Side-chain replacements in a minibinder against chromate reductase

The target was chromate reductase: MPTPQPIKLLGLCGSLRKASNSLAVIRTLAESLPGHIHMPLFPLHDIPPYNADLDGDLCPDEVRKLKQAIGDCQGLVLCSPEYNYGISGVLKNALDWASRPSMNSPLKGKPALIMTSSPSFAGGVRAQVQIRETLTACLSRPLNRAQVVVNHANDKVKDGKLTDQPSIDFMLAAIDDLVAEIRLVEGA

The starting minibinder was: MKTRAEYEESFAEMRGRAAEEIRKHVAAWASGEDPERYTPDEVATAYQITRGQAEELLRKFERENR

A model of the two together, with the target as the first chain:
Amino acid sequence: MPTPQPIKLLGLCGSLRKASNSLAVIRTLAESLPGHIHMPLFPLHDIPPYNADLDGDLCPDEVRKLKQAIGDCQGLVLCSPEYNYGISGVLKNALDWASRPSMNSPLKGKPALIMTSSPSFAGGVRAQVQIRETLTACLSRPLNRAQVVVNHANDKVKDGKLTDQPSIDFMLAAIDDLVAEIRLVEGA
Amino acid sequence: MKTRAEYEESFAEMRGRAAEEIRKHVAAWASGEDPERYTPDEVATAYQITRGQAEELLRKFERENR
Repeated sequence: MPTPQPIKLLGLCGSLRKASNSLAVIRTLAESLPGHIHMPLFPLHDIPPYNADLDGDLCPDEVRKLKQAIGDCQGLVLCSPEYNYGISGVLKNALDWASRPSMNSPLKGKPALIMTSSPSFAGGVRAQVQIRETLTACLSRPLNRAQVVVNHANDKVKDGKLTDQPSIDFMLAAIDDLVAEIRLVEGA
Repeated sequence: MKTRAEYEESFAEMRGRAAEEIRKHVAAWASGEDPERYTPDEVATAYQITRGQAEELLRKFERENR
């Protein structure tokens, strides 16, 4: 029996603050993965605002690193808070950069899992819609499965860790689905 | 990773929270404590229940908060 190939994921968190619930969620997921699945987090702190004048040969170094990391991963995992019914500005900005060049970006064809968290009852279900539309416009492959939301996040995140086991298990099941999508794309 | 059966136990726990959490949410928006109002589809997504179940629970608890 051949040994399963290791899976390389990339995690992006839509919040910059250290005490972010979204950071706690995606970090806990990364720490909960089985040993053959690796998901480093790429911090978005040094990604400048998108500026089309800089697109191309003038691309900032941190943007080049982000685009390389997305291109190198087999699957993308996003975790965003819901700000004003939508994707956070930080995450949207990163995606705006990563969507270049049009029709040939590192996001094209990329399997992606969308996660949201919020203190609210619904856990960012409206941001889910906006993030999915953004990834679709970038020609990514956002998973067609039950959405991963972590509602009431203030009650579920303690000391920088997501503590709610049903939420953790739901995320891990979603990772199984992401891996299945990756295998399907690579087998085609 | 857990088997599918092991994951289903956790998913059932998430679904089992739905009625009580929806009741609290409806009470909070009826009192003005929380201004957000979610559709049956949004509720169904959040709790892994059907749209019909979400709609039924929302209507039930709205009546109870008059």

All structures and binding outcomes here came from prediction, and none from measurement.

The first round made two replacements in the binder, S to M at position 10 and R to D at position 17, and the predicted complex seemed far more loosely bound. Both positions lay in the binder's first helix. S10 had rested against the target's P166 and D169, hydrogen bonding to the latter, and R17 had formed a salt bridge with the target's D164. The variant could not be placed reliably, so there were no new contacts to read. Losing the serine hydroxyl and putting an acid near D164 could each have hurt. The starting design remained the baseline.

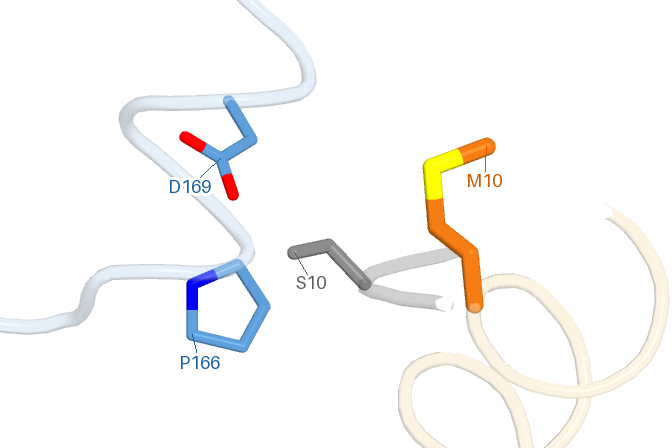
S to M at position 10, with the variant overlaid on the earlier pose, showing the old side chain in gray, the new one in orange and target residues P166 and D169 in blue. The close-ups each come from a single predicted structure, whose polar contacts are dashed; the text follows the consensus of the predictions, so the two can differ.

Round two tried H to Y at position 25, further along the same helix, and the computed binding outlook was likely neutral. The histidine had leaned on the target's F121, and the tyrosine did likewise. Either ring apparently served against that phenylalanine, and the baseline was unchanged.

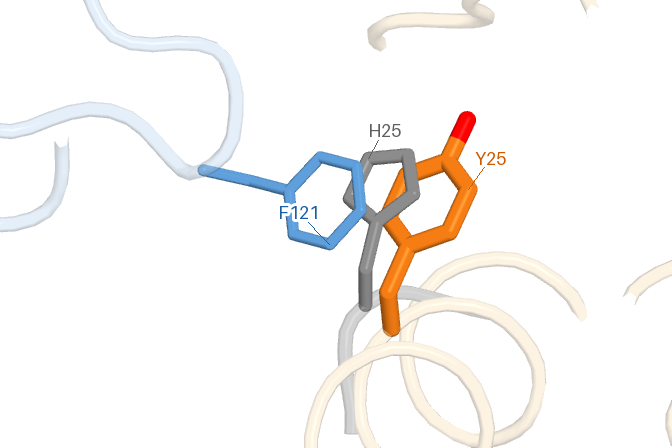
H to Y at position 25, beside the target's F121.

In round three, modelling suggested that upon M to K at position 1 and Y to N at position 7, the binder lost affinity. M1, in the N-terminal loop, had nestled against the target's P34, I175 and D176, whereas the lysine found no lasting partner. Y7, in the first helix, had covered the target's D169, L172 and A173, while the asparagine only grazed D169. Both replacements withdrew nonpolar surface from the interface, so either could have accounted for the loss. Neither was kept.

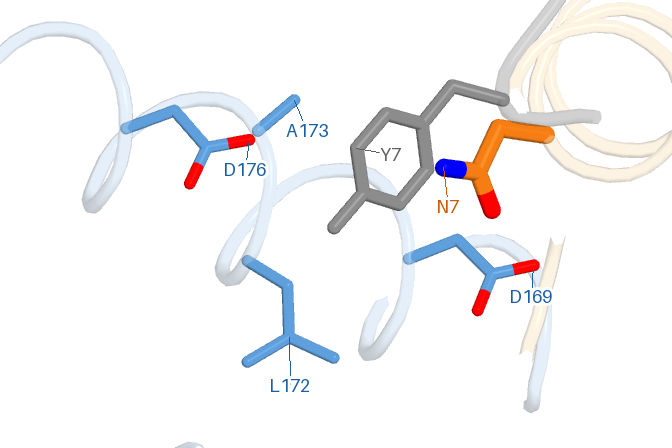
Y to N at position 7, with target residues D169, L172, A173 and D176.

Round four combined H to Y at position 25 with A to V at position 46, and with these in place the modelled binder plausibly bound better. Y25 again lay on the target's F121. In the binder's second helix, A46 had touched the target's A122, and the valine kept that contact while also reaching N151. Elsewhere, the binder's E21 lost its hydrogen bond to the target's H152. Since the tyrosine alone had made little difference, the likelier source of the gain was the valine, perhaps filling space that alanine left empty. Both replacements entered the baseline.

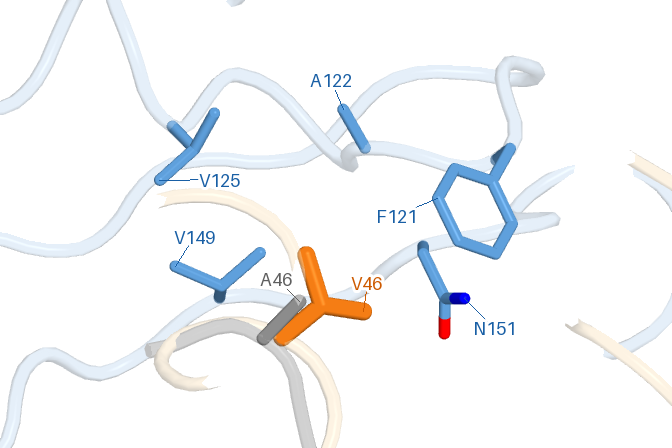
A to V at position 46, among target residues F121, A122, V125, V149 and N151.

Under round five's Y to W at position 7 and F to M at position 11, predicted affinity went down. The tryptophan stayed on the target's A173 but gave up the tyrosine's contacts with D169 and L172. One helical turn along, F11 had spanned the target's F170 and A173, and the methionine held only F170. The binder's S10 also slipped off the target's P166. Both new side chains were hydrophobic, which suggested that shape mattered on this surface as well as greasiness. The baseline kept Y7 and F11.

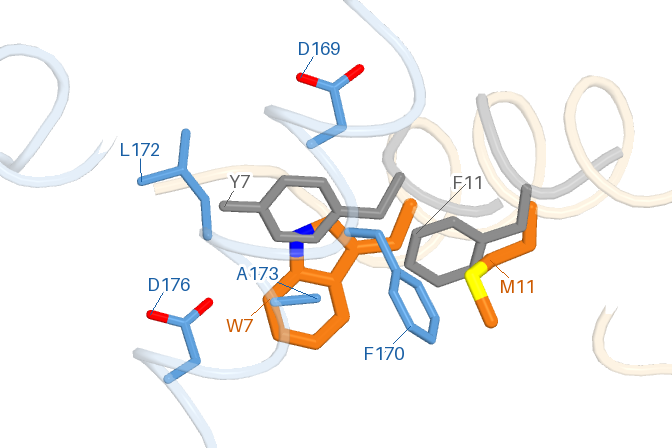
Y to W at position 7 and F to M at position 11, with target residues D169, F170, L172, A173 and D176.

Round six brought A to Q at position 12 and V to A at position 46, after which computed affinity stood below that of the baseline. Position 12, in the first helix, had no persistent contact with the target as either residue. Back at alanine, position 46 retained the target's A122 but no longer reached N151, while the binder's M1 picked up the target's L172. An indirect effect of the glutamine could not be excluded, but the result agreed with round four in favoring valine, which stayed in the baseline along with A12.

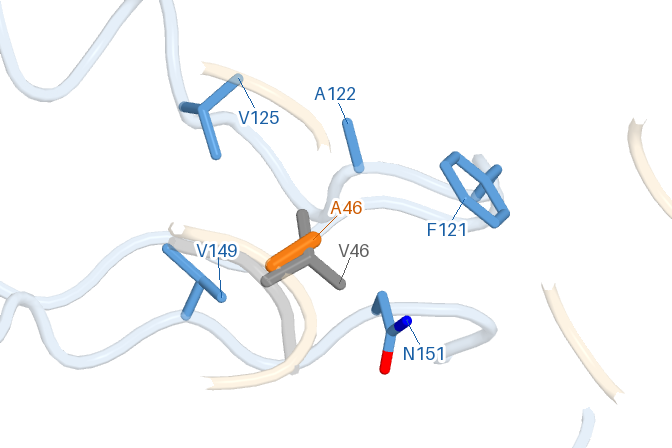
V to A at position 46, among target residues F121, A122, V125, V149 and N151.

With E to D at position 21 and W to R at position 29 in round seven, the predicted complex seemed more tightly bound. Both sites belonged to the first helix. E21 had only brushed the target's F121, N151 and H152, and the shorter aspartate settled against H152. Position 29 made no stable contact before or after. A neater fit at position 21 may have helped, or arginine may have suited a site outside the interface better than tryptophan, but the contacts did not decide between them. Both were carried forward.

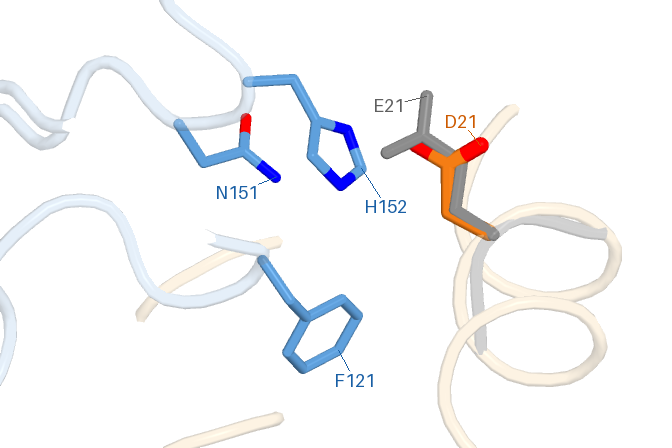
E to D at position 21, near target residues F121, N151 and H152.

For round eight, Y to H at position 38 and E to K at position 42, the computed binding outlook was strongly negative. Y38, in the loop between the binder's first two helices, had lain across the target's F121, A122 and R126. E42, in the second helix, had pressed on the target's V125 and R126 and formed a salt bridge with that arginine. No dependable pose emerged for the variant. A lysine facing R126 would be expected to turn attraction into repulsion, and histidine offered a smaller ring, though their effects could not be separated. The pair was dropped.

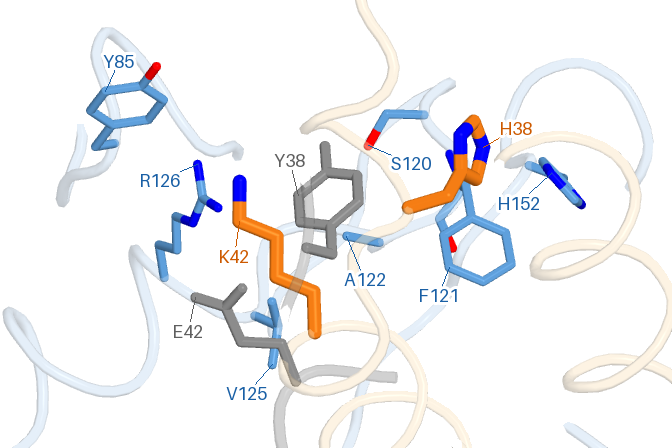
Y to H at position 38 and E to K at position 42, overlaid on the earlier pose, with target residues including F121, A122, V125 and R126.

In round nine, modelling suggested that R to M at position 4 and M to E at position 14 cost the binder a great deal of affinity. Position 4, early in the first helix, did not engage the target in either form. M14 had sat on the target's P166 and F170, and the glutamate held on to neither, probably because a carboxylate is poorly suited to nonpolar rings. The binder's Y7 also came away from the target's D169 and L172, and S10 from P166, although the binder's R17 now touched that proline. The baseline stayed as it was.

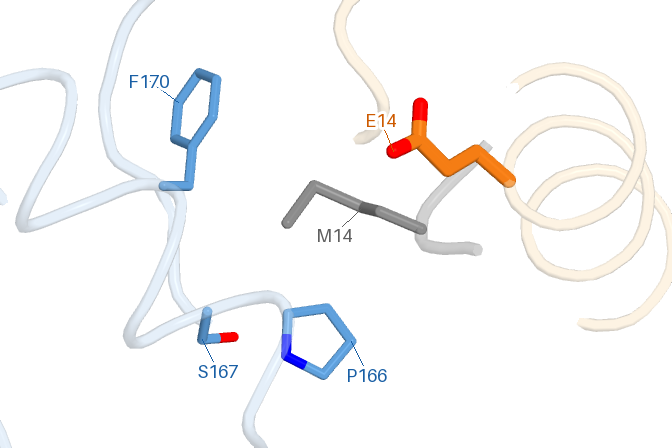
M to E at position 14, with target residues P166, S167 and F170.

Under D to E at position 21 and Y to F at position 47, in round ten, predicted affinity held about steady. In the second helix, phenylalanine preserved the tyrosine's contact with the target's F121 but, lacking a hydroxyl, lost the hydrogen bond to N151. Meanwhile position 21 traded its contact with the target's H152 for a hydrogen bond to that same N151. One change may have offset the other, or neither may have mattered much. The baseline retained D21 and Y47.

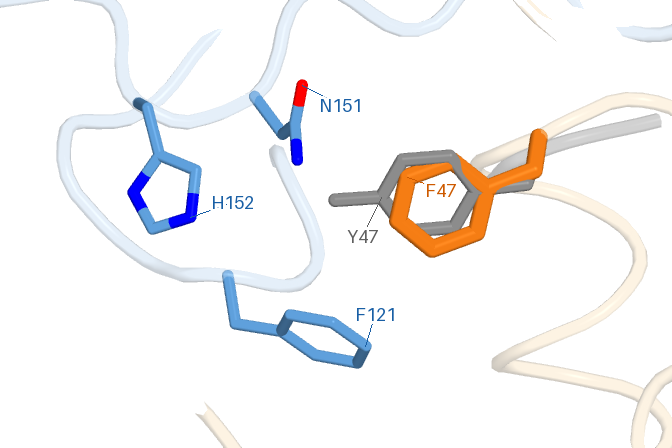
Y to F at position 47, with target residues F121, N151 and H152.

Round eleven made a single replacement, M to I at position 14, and computed affinity stood above that of the baseline. The isoleucine met the same target residues as the methionine, P166 and F170, so the contacts alone did not explain the gain. A branched, less flexible side chain may have fitted those rings more snugly, or given up less freedom on binding, while preserving the nonpolar character that glutamate had lacked. I14 joined the baseline.

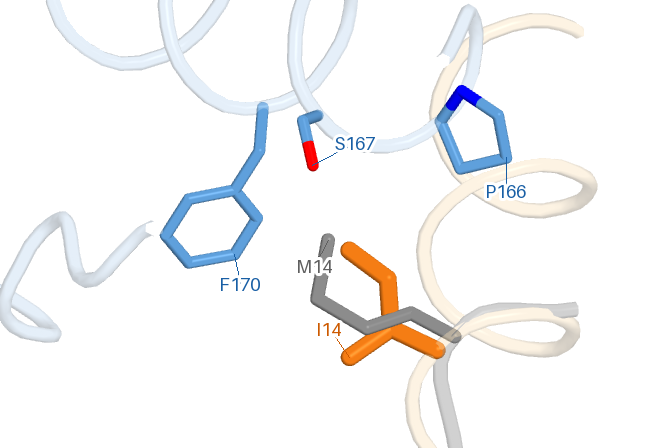
M to I at position 14, with target residues P166, S167 and F170.

With S to Y at position 10 and E to L at position 13 in round twelve, the modelled complex seemed much more loosely bound. The leucine lay against the target's P166, as the glutamate had. The tyrosine still touched the target's D169, but without the serine's hydrogen bond or its contact with P166. The binder's R17 gained a contact with P166, but its N-terminal end loosened: M1 left the target's P34, K2 lost its salt bridge to D169, and Y7 also parted from D169. Together with round one, this hinted that position 10 had little room for bulk, though neither round changed it alone. Both replacements were discarded.

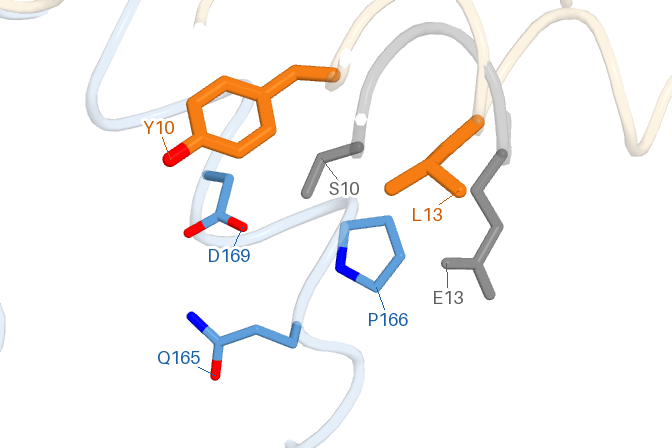
S to Y at position 10 and E to L at position 13, with target residues Q165, P166 and D169.

Round thirteen tested R to E at position 17, and the predicted binding outlook was sharply negative. The arginine had paired with the target's D164 despite lying near the positive charge of the target's K156. Glutamate might in principle have paired with that lysine, but it made no sustained contact at all. The attraction to D164 therefore appeared to be the more important interaction, and an acid at this site may have been repelled instead. R17 stayed.

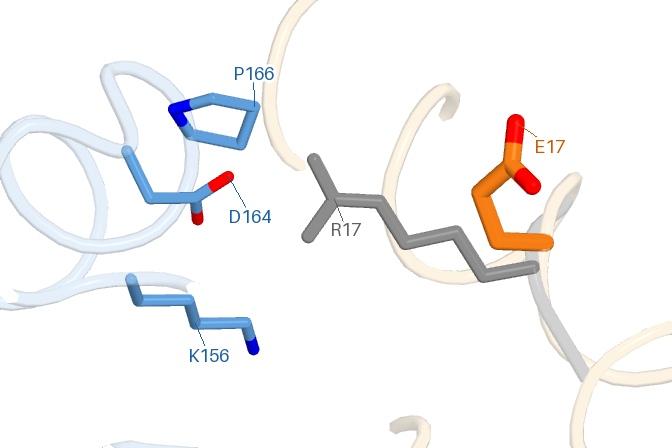
R to E at position 17, with target residues K156, D164 and P166.

In round fourteen, with Y to R at position 7 and E to D at position 36 in place, the modelled binder plausibly bound worse. In the binder's loop, the aspartate reproduced the glutamate's interactions, lying against and hydrogen bonding to the target's Y85 and forming a salt bridge with R126. The arginine at position 7 kept the target's A173 and gained a salt bridge to D176, but let go of D169 and L172. This pointed toward position 7, where an ion pair may have been a poor exchange for the ring's broad contact. Neither replacement was adopted.

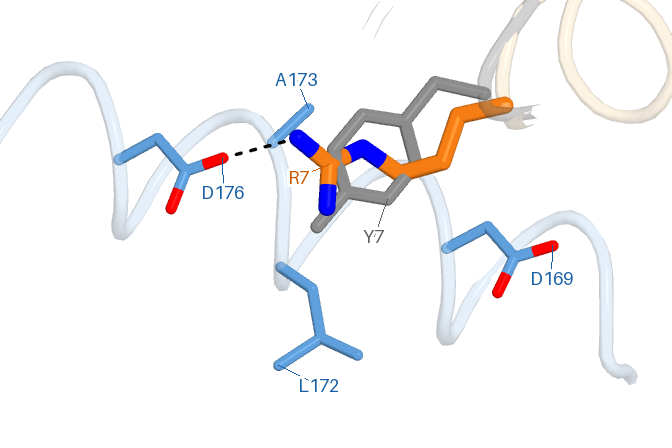
Y to R at position 7, with target residues D169, L172, A173 and D176.

Under round fifteen's M to R at position 1 and R to E at position 17, predicted affinity fell steeply. R1 formed a salt bridge with the target's D176 in place of the methionine's fit against P34, I175 and D176, and E17 again found no partner. The binder's D21 gained contact with the target's F121 and hydrogen bonds to N151 and H152, while S10 lost the target's P166 and I14 lost F170. Because E17 alone had already caused a large predicted loss, the effect of R1 could not be judged, beyond its failure to compensate. The baseline was left unchanged.

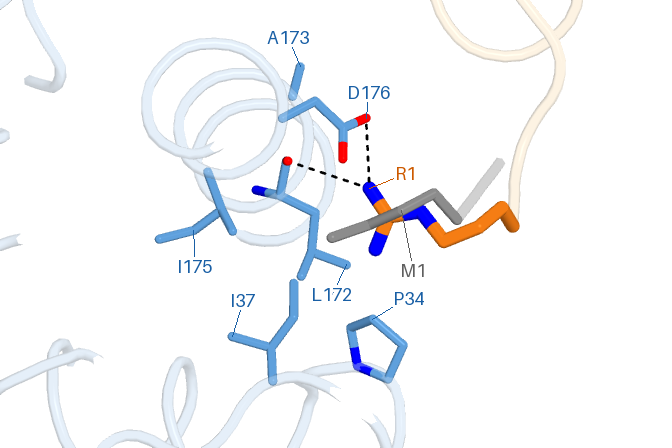
M to R at position 1, with target residues including P34, I37, I175 and D176.

The best design overall was the one from round eleven, which differed from the start in carrying I14, D21, Y25, R29 and V46. It was predicted to bind far better than the starting design, and its interface was modelled with confidence.

Its sequence was: MKTRAEYEESFAEIRGRAAEDIRKYVAARASGEDPERYTPDEVATVYQITRGQAEELLRKFERENR

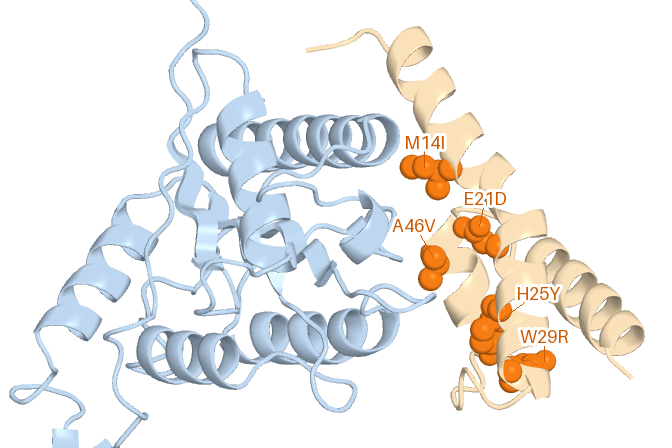
The whole final complex, with the target in pale blue, the binder in pale orange and the side chains that differ from the start as orange spheres.

Taken together, the predictions favored a binder that covered two patches of this target. Along the target helix bearing P166, D169, F170 and A173, they favored the binder's aromatic Y7 and F11, a small hydrogen-bonding S10 and a branched hydrophobic I14. These were flanked by the nonpolar M1 and by positive charges, K2 facing the target's D169 and R17 facing D164. The evidence was firmest for positions 14 and 17, each of which was changed alone. Around the target's F121, A122 and R126, the preferred design placed rings at binder positions 25, 38 and 47, valine at 46, and acids at 36 and 42 to meet the arginine. There appeared to be some latitude for histidine or tyrosine at 25 and, less certainly, for either acid at 21 and for phenylalanine at 47.

The predictions argued most clearly against an acid at binder position 17. On the evidence of paired replacements, they also disfavored an acid at 14, bulk at 10, a positive charge at 42 alongside a smaller ring at 38, and exchanging Y7 for asparagine, tryptophan or arginine. Neither variant that gained a salt bridge to the target's D176 came out ahead, and the best-supported gains in predicted binding came from modest changes in hydrophobic shape at positions already touching the target.